A binder for this group-specific protein from Bacillaceae has to meet two kinds of chemistry at once. The site combines helices rich in leucine, isoleucine and phenylalanine with loops that carry a tyrosine and negatively charged glutamates. The problem is to cover the greasy surface while leaving the polar groups with partners or access to water.

The target sequence is: MSESSSIQALLLFQIEKLSQAFHYDFLYEEDQQGTLCQILLRDDNGSIVATPLSFHMLINEDTGKGELIFYHEHGEFRRQKFDIYTEGSIVKLLLFIQERLQVNQ

The starting design, a helical minibinder of 88 residues, is: QEKKLIKRLRRSIRLQFNEVTEIFVKNGATDEEAIEFKKKFKELFKKVLEEHGGYDEKEILKEVEEGEDSFLASDEEFEEYYERLKRQ

Backbone model:
Amino acid sequence: MSESSSIQALLLFQIEKLSQAFHYDFLYEEDQQGTLCQILLRDDNGSIVATPLSFHMLINEDTGKGELIFYHEHGEFRRQKFDIYTEGSIVKLLLFIQERLQVNQ
Amino acid sequence: QEKKLIKRLRRSIRLQFNEVTEIFVKNGATDEEAIEFKKKFKELFKKVLEEHGGYDEKEILKEVEEGEDSFLASDEEFEEYYERLKRQ
């Protein structure tokens, strides 16, 4: 109830640190579909001026598999699957996020 | 079978640890911030191993505590695997 799953917690921590490295804020909340995540930029007044990346995180804790569903203004543009037992699958996910954040810099 | 899965999980997480740590340090993290990042990552790694690795808790703790010196720079297998991954 109160805590994220272990896979979710590890992923959220890494994505948060990656976002911070590019000077973005990282927000997330649970909804009916999964964990809605937003990487965003605020101005000096706290208003959101850009949202470089938005996605849902879906994790099956029983199998260790999941996916991120990425959005742009017109809807979903990418689904990226991962599996904790497949070496590099999560690294590929984080590298994609990094590329998207670099492009918006 | 179980030992094979744990080795794969360990390698997967070890690669993540090194990549994200390097990004964090490259973007201005102090030595103290990097130490705290590594501590938190190891805590989360332990939880993943406990829930998905099927290991005795004492063995998992040993892997986490002893693994720091064995990360990426000392493992040709990870470097080769990492280069292949980047091409996929």

Every structure and binding effect here is computed rather than measured. Each design is compared with its parent, the best design up to that point.

## Design 1: Q16→M and H52→N

With Q16→M and H52→N, predicted affinity is lower than for the starting design. In the parent, Q16 on the binder's first helix hydrogen-bonds to target Q14 and touches I90 and V91. Binder H52, on the second helix, rests against target I7 and I84 and hydrogen-bonds with S6, E61 and Y85.

The variant has no reliable placement on the target. Methionine lacks glutamine's amide and asparagine lacks histidine's ring, so either loss could be responsible.

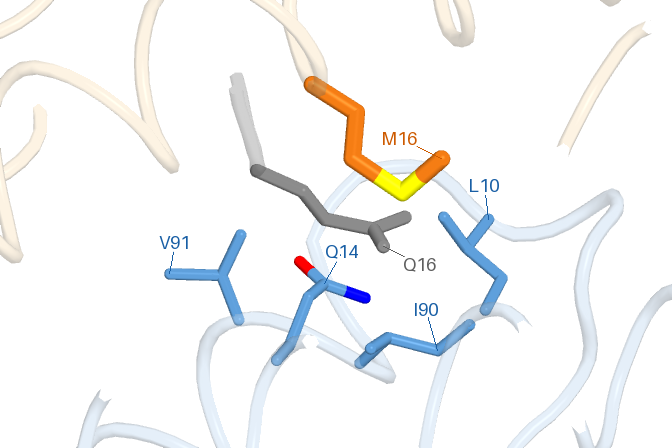
Q16→M is overlaid on the parent's pose near target L10, Q14, I90 and V91, with the old side chain gray, the new one orange and target residues blue. These views use one predicted model apiece and draw its polar contacts as dashes; the text counts only contacts that most of the models share.

## Design 2: F24→L

The single substitution F24→L makes the modelled interface deteriorate. Binder F24, on the first helix, only grazes target K17, yet the leucine variant has no dependable bound position. So faint a contact does not explain the result.

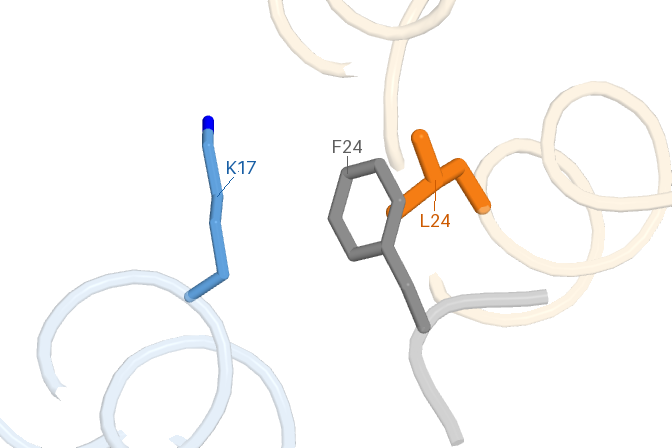
F24→L is laid onto the parent's pose beside target K17.

## Design 3: F45→D

Predicted affinity is lower after F45→D, in the second helix. The parent's phenylalanine makes only glancing contact with target L10, and the variant's placement is uncertain. A negative charge may be costly among hydrophobic neighbours, and aspartate is also a poor helix former.

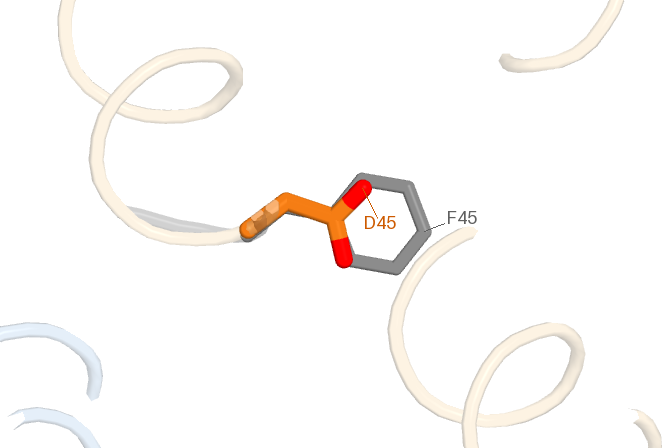
F45→D is shown on the parent's pose, with no target residue near enough to draw.

## Design 4: R8→G and V48→K

Combining R8→G with V48→K lowers predicted affinity. Binder R8 normally hydrogen-bonds to the backbone of target Y85, while binder V48 sits against target S6 and L10. The variant yields no trustworthy complex. Glycine removes the bonding side chain and may loosen the first helix, while lysine brings length and charge to a spot that held a compact hydrophobe.

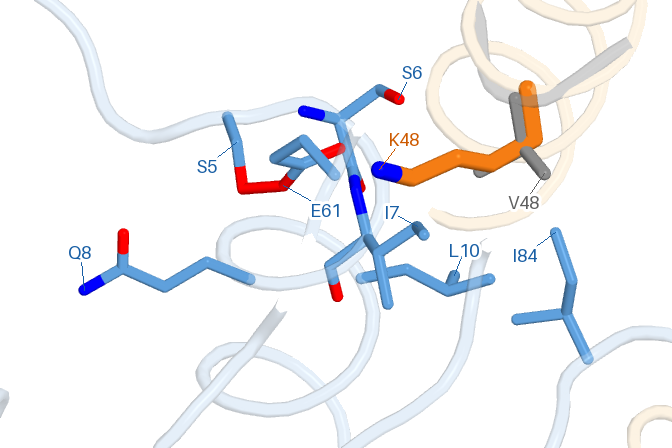
V48→K is superimposed on the parent's pose among target residues including S6, I7, L10 and I84.

## Design 5: F41→R and L44→Y

The modelled interface deteriorates with F41→R and L44→Y. In the parent, these second-helix residues cover one target helix: F41 meets its L10 and Q14, and L44 meets its A9, L10 and F13. The new contacts are uncertain, but a charged arginine and a larger, more polar tyrosine could each disturb this mostly nonpolar patch.

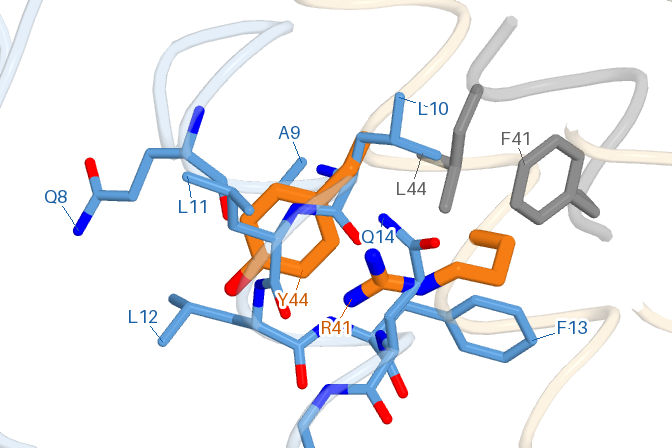
F41→R and L44→Y are overlaid on the parent's pose along target A9, L10, F13 and Q14.

## Design 6: R11→E and H52→I

R11→E together with H52→I gives lower predicted affinity. Binder R11 forms a salt bridge with target E87, so glutamate would replace attraction with repulsion. Isoleucine cannot reproduce the side-chain hydrogen bonds from binder H52 to target S6 and E61. Both explanations are plausible, though the variant has no convincing bound arrangement to check them against.

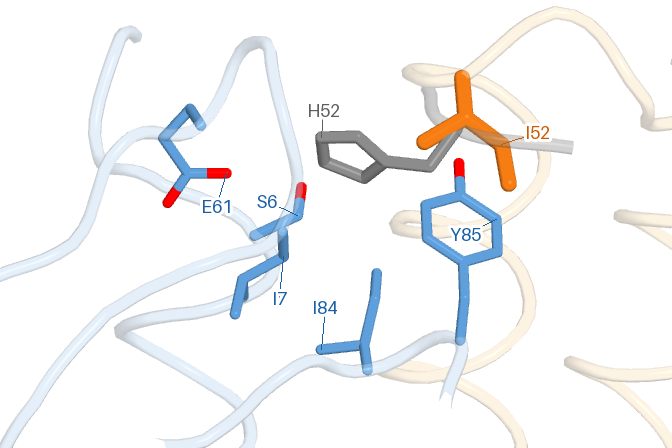
H52→I is shown with target S6, I7, E61, I84 and Y85.

## Design 7: S12→K

With S12→K alone, the modelled interface deteriorates. The small serine on the binder's first helix lies against target E87. Lysine might seem a natural partner for that glutamate, but the variant cannot be placed with confidence. There may be too little room beside the target loop for a long side chain.

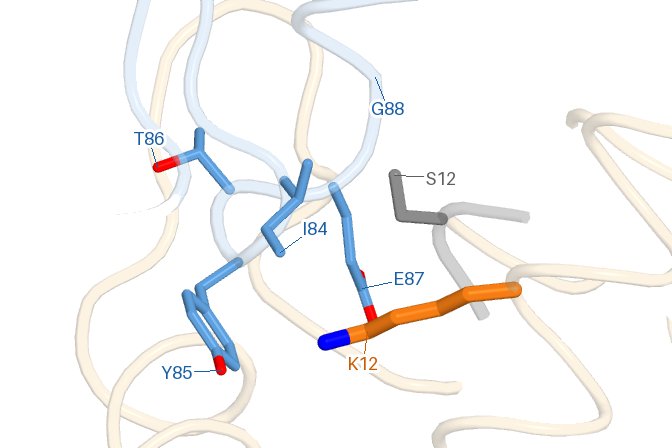
S12→K is laid onto the parent's pose beside target residues I84 through G88.

## Design 8: F24→L and F45→A

Pairing F24→L with F45→A gives much higher predicted affinity, and this design becomes the parent. Binder L24 now settles against target K17, while A45, like the phenylalanine before it, only brushes target L10. Contacts also appear elsewhere: binder L15 reaches target E87, binder N27 reaches target F22, and binder V48 reaches target I7.

F24→L alone is unfavorable in design 2, so F45→A makes the difference when leucine is present, although alanine is never tested by itself. Removing bulk may let the helices seat more closely. Unlike the aspartate of design 3, alanine does this without adding charge, and it suits a helix well.

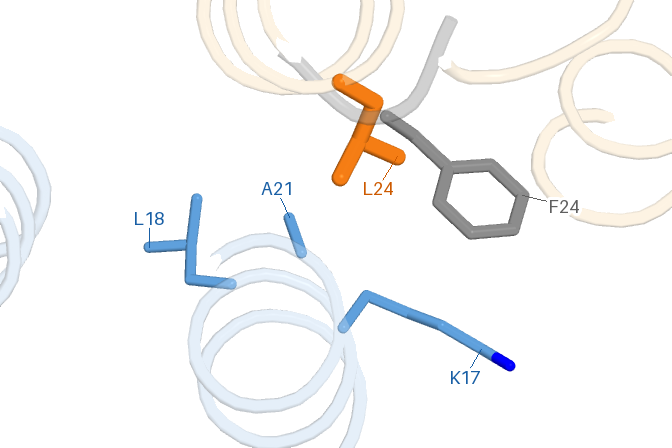
F24→L is shown beside target K17, L18 and A21.

## Design 9: L24→M and F41→L

Against the new parent, L24→M with F41→L lowers predicted affinity sharply. Methionine keeps the contact with target K17. Leucine at binder position 41 still meets target Q14 but trades L10 for F13, and binder H52 no longer leans on target E61. Poorer coverage of target L10 is a plausible cause, although methionine may contribute.

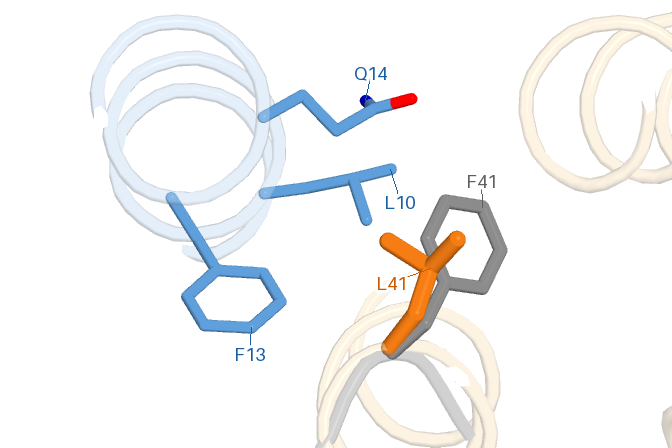
F41→L is shown with target L10, F13 and Q14.

## Design 10: F41→L and H52→K

The modelled interface deteriorates greatly when F41→L is joined by H52→K. The parent's two rings engage target L10 and Q14 at one position and target I7, E61 and I84 at the other, whereas neither replacement holds a consistent contact. The binder shifts, its R11 ceasing to lie against target E87 and its I23 leaving target L18 and Q98. One or both rings probably help fix the binder's orientation.

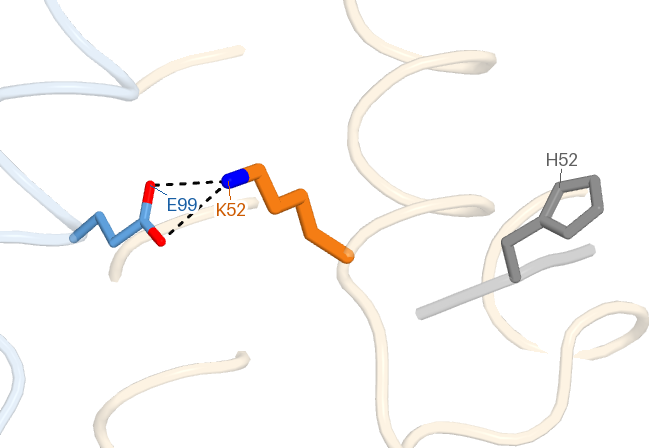
H52→K is shown near target E99, with the parent laid onto the new pose.

## Design 11: R11→P and F37→R

Predicted affinity is far lower with R11→P and F37→R, and no reliable complex emerges. Proline gives up the salt bridge to target E87 and may distort the first helix. Binder F37 lies against target F13 and K17, so arginine there would sacrifice aromatic packing and bring two positive charges together.

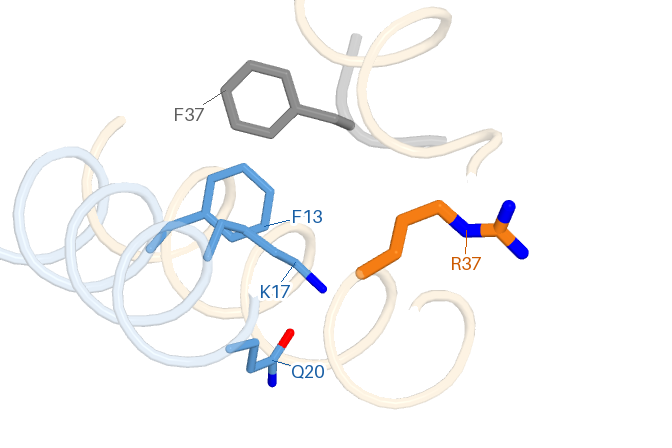
F37→R is overlaid on the parent's pose near target F13, K17 and Q20.

## Design 12: V48→H

V48→H causes a large deterioration in the modelled interface. The parent's valine nestles among target S6, I7 and L10, while the variant's position on the target is unresolved. Histidine is probably too large and polar for that space.

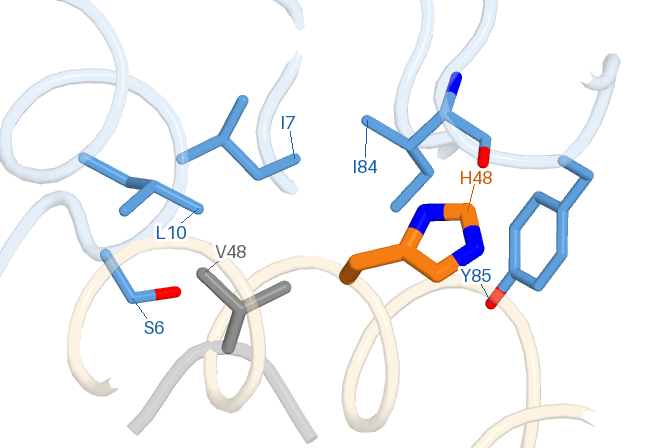
V48→H is superimposed on the parent's pose with target S6, I7, L10, I84 and Y85.

## Design 13: H52→R

After H52→R, predicted affinity is essentially unchanged, and the parent keeps its histidine. Arginine preserves the contact with target I7 and the hydrogen bond to the backbone of target E61. It loses target I84 and Y85 but gains a hydrogen bond to S6 and a salt bridge with E61. These gains and losses appear to balance.

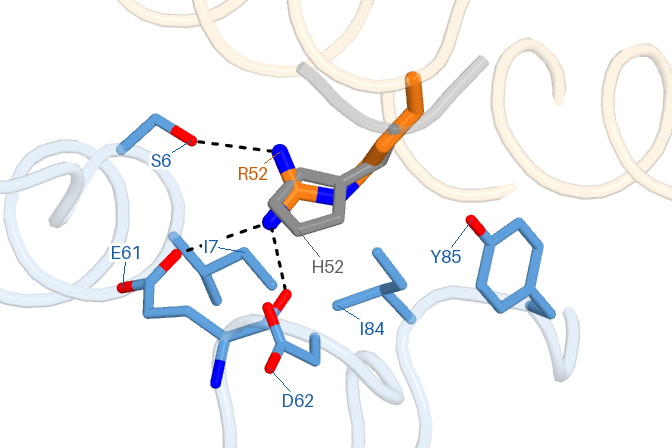
H52→R is shown among target S6, I7, E61, D62, I84 and Y85.

## Design 14: F41→S

On its own, F41→S leaves predicted affinity much lower. Phenylalanine presses against target L10 and Q14, whereas serine only skims target L10 and F13. This isolates the position and suggests that it needs a broad hydrophobic side chain, consistent with the paired designs carrying arginine or leucine there.

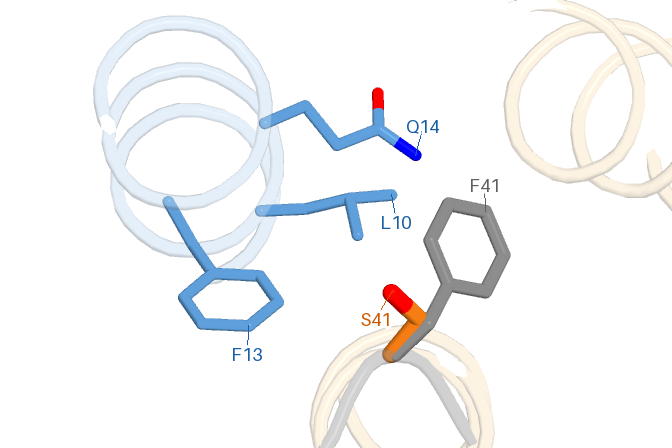
F41→S is shown facing target L10, F13 and Q14.

## Design 15: K40→V and V48→Y

With K40→V and V48→Y, the modelled interface deteriorates severely. Binder K40 lies along target F13 in the parent, and a short valine may not reach it. Tyrosine probably crowds the space beside target S6, I7 and L10. The variant has no dependable placement and the two effects cannot be separated, but every larger residue tried at binder position 48 accompanies a decline.

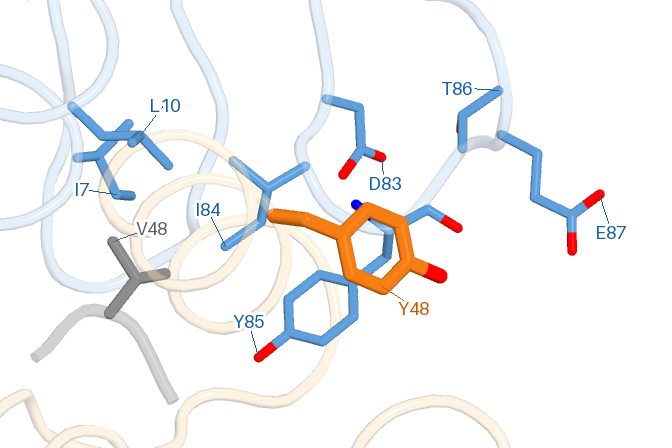
V48→Y is laid onto the parent's pose near target residues including I7, L10, I84 and Y85.

## Design 16: D31→L

Predicted affinity is higher with D31→L, and the substitution is carried forward. Neither aspartate nor leucine at this second-helix position makes a lasting contact with the target, so the contacts do not explain the gain. Leucine may stabilize the binder's own helix.

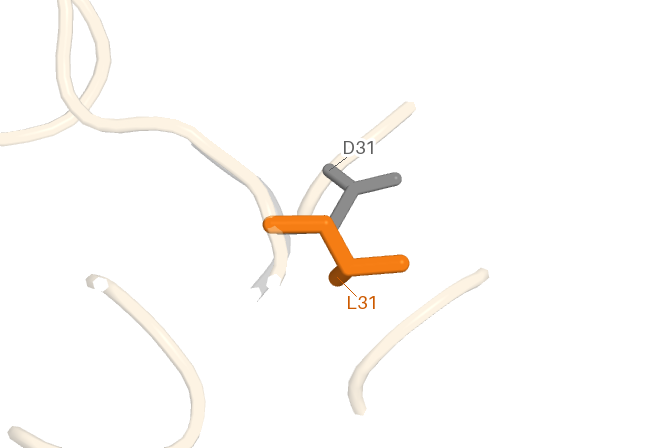
D31→L is shown with no target residue close enough to draw.

## What this target wants

Design 16 is the best overall. It carries F24→L, F45→A and D31→L, with a confidently modelled interface and far higher predicted affinity than the start.

Its sequence is: QEKKLIKRLRRSIRLQFNEVTEILVKNGATLEEAIEFKKKFKELAKKVLEEHGGYDEKEILKEVEEGEDSFLASDEEFEEYYERLKRQ

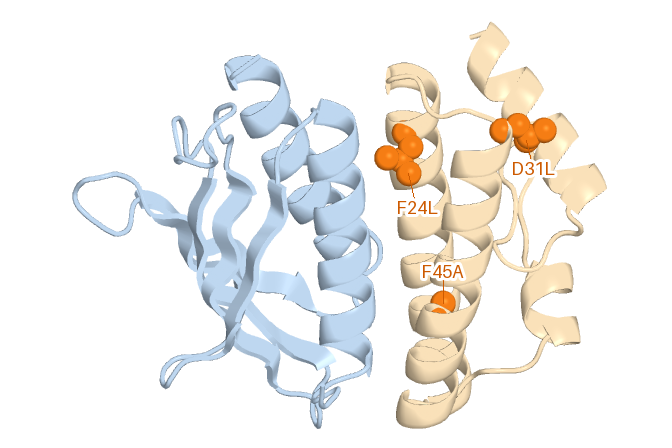
The whole final complex has the target in pale blue and the binder in pale orange, with side chains that differ from the start as orange spheres.

The predictions favor a hydrophobic face on the binder's second helix, where F37, F41, L44 and V48 cover the target helix around L10 and F13. Single substitutions give the clearest support to a large aromatic ring at binder position 41 and a compact hydrophobe at 48. Next to this face, a small alanine at 45 does well in combination with leucine at 24, and leucine at 31 helps without a steady target contact.

Around that core, the favored models match the target's polar groups. Binder R8 bonds to the backbone of target Y85, binder R11 pairs with target E87, and binder Q16 bonds to target Q14, although these three are only tested in paired substitutions. Binder position 12 prefers a small serine to lysine, and 52 accepts histidine or arginine near target E61.

The predictions argue against putting charge into the hydrophobic face, shrinking binder position 41, or enlarging 12 or 48. More tentatively, they also discourage glycine or proline in the first helix.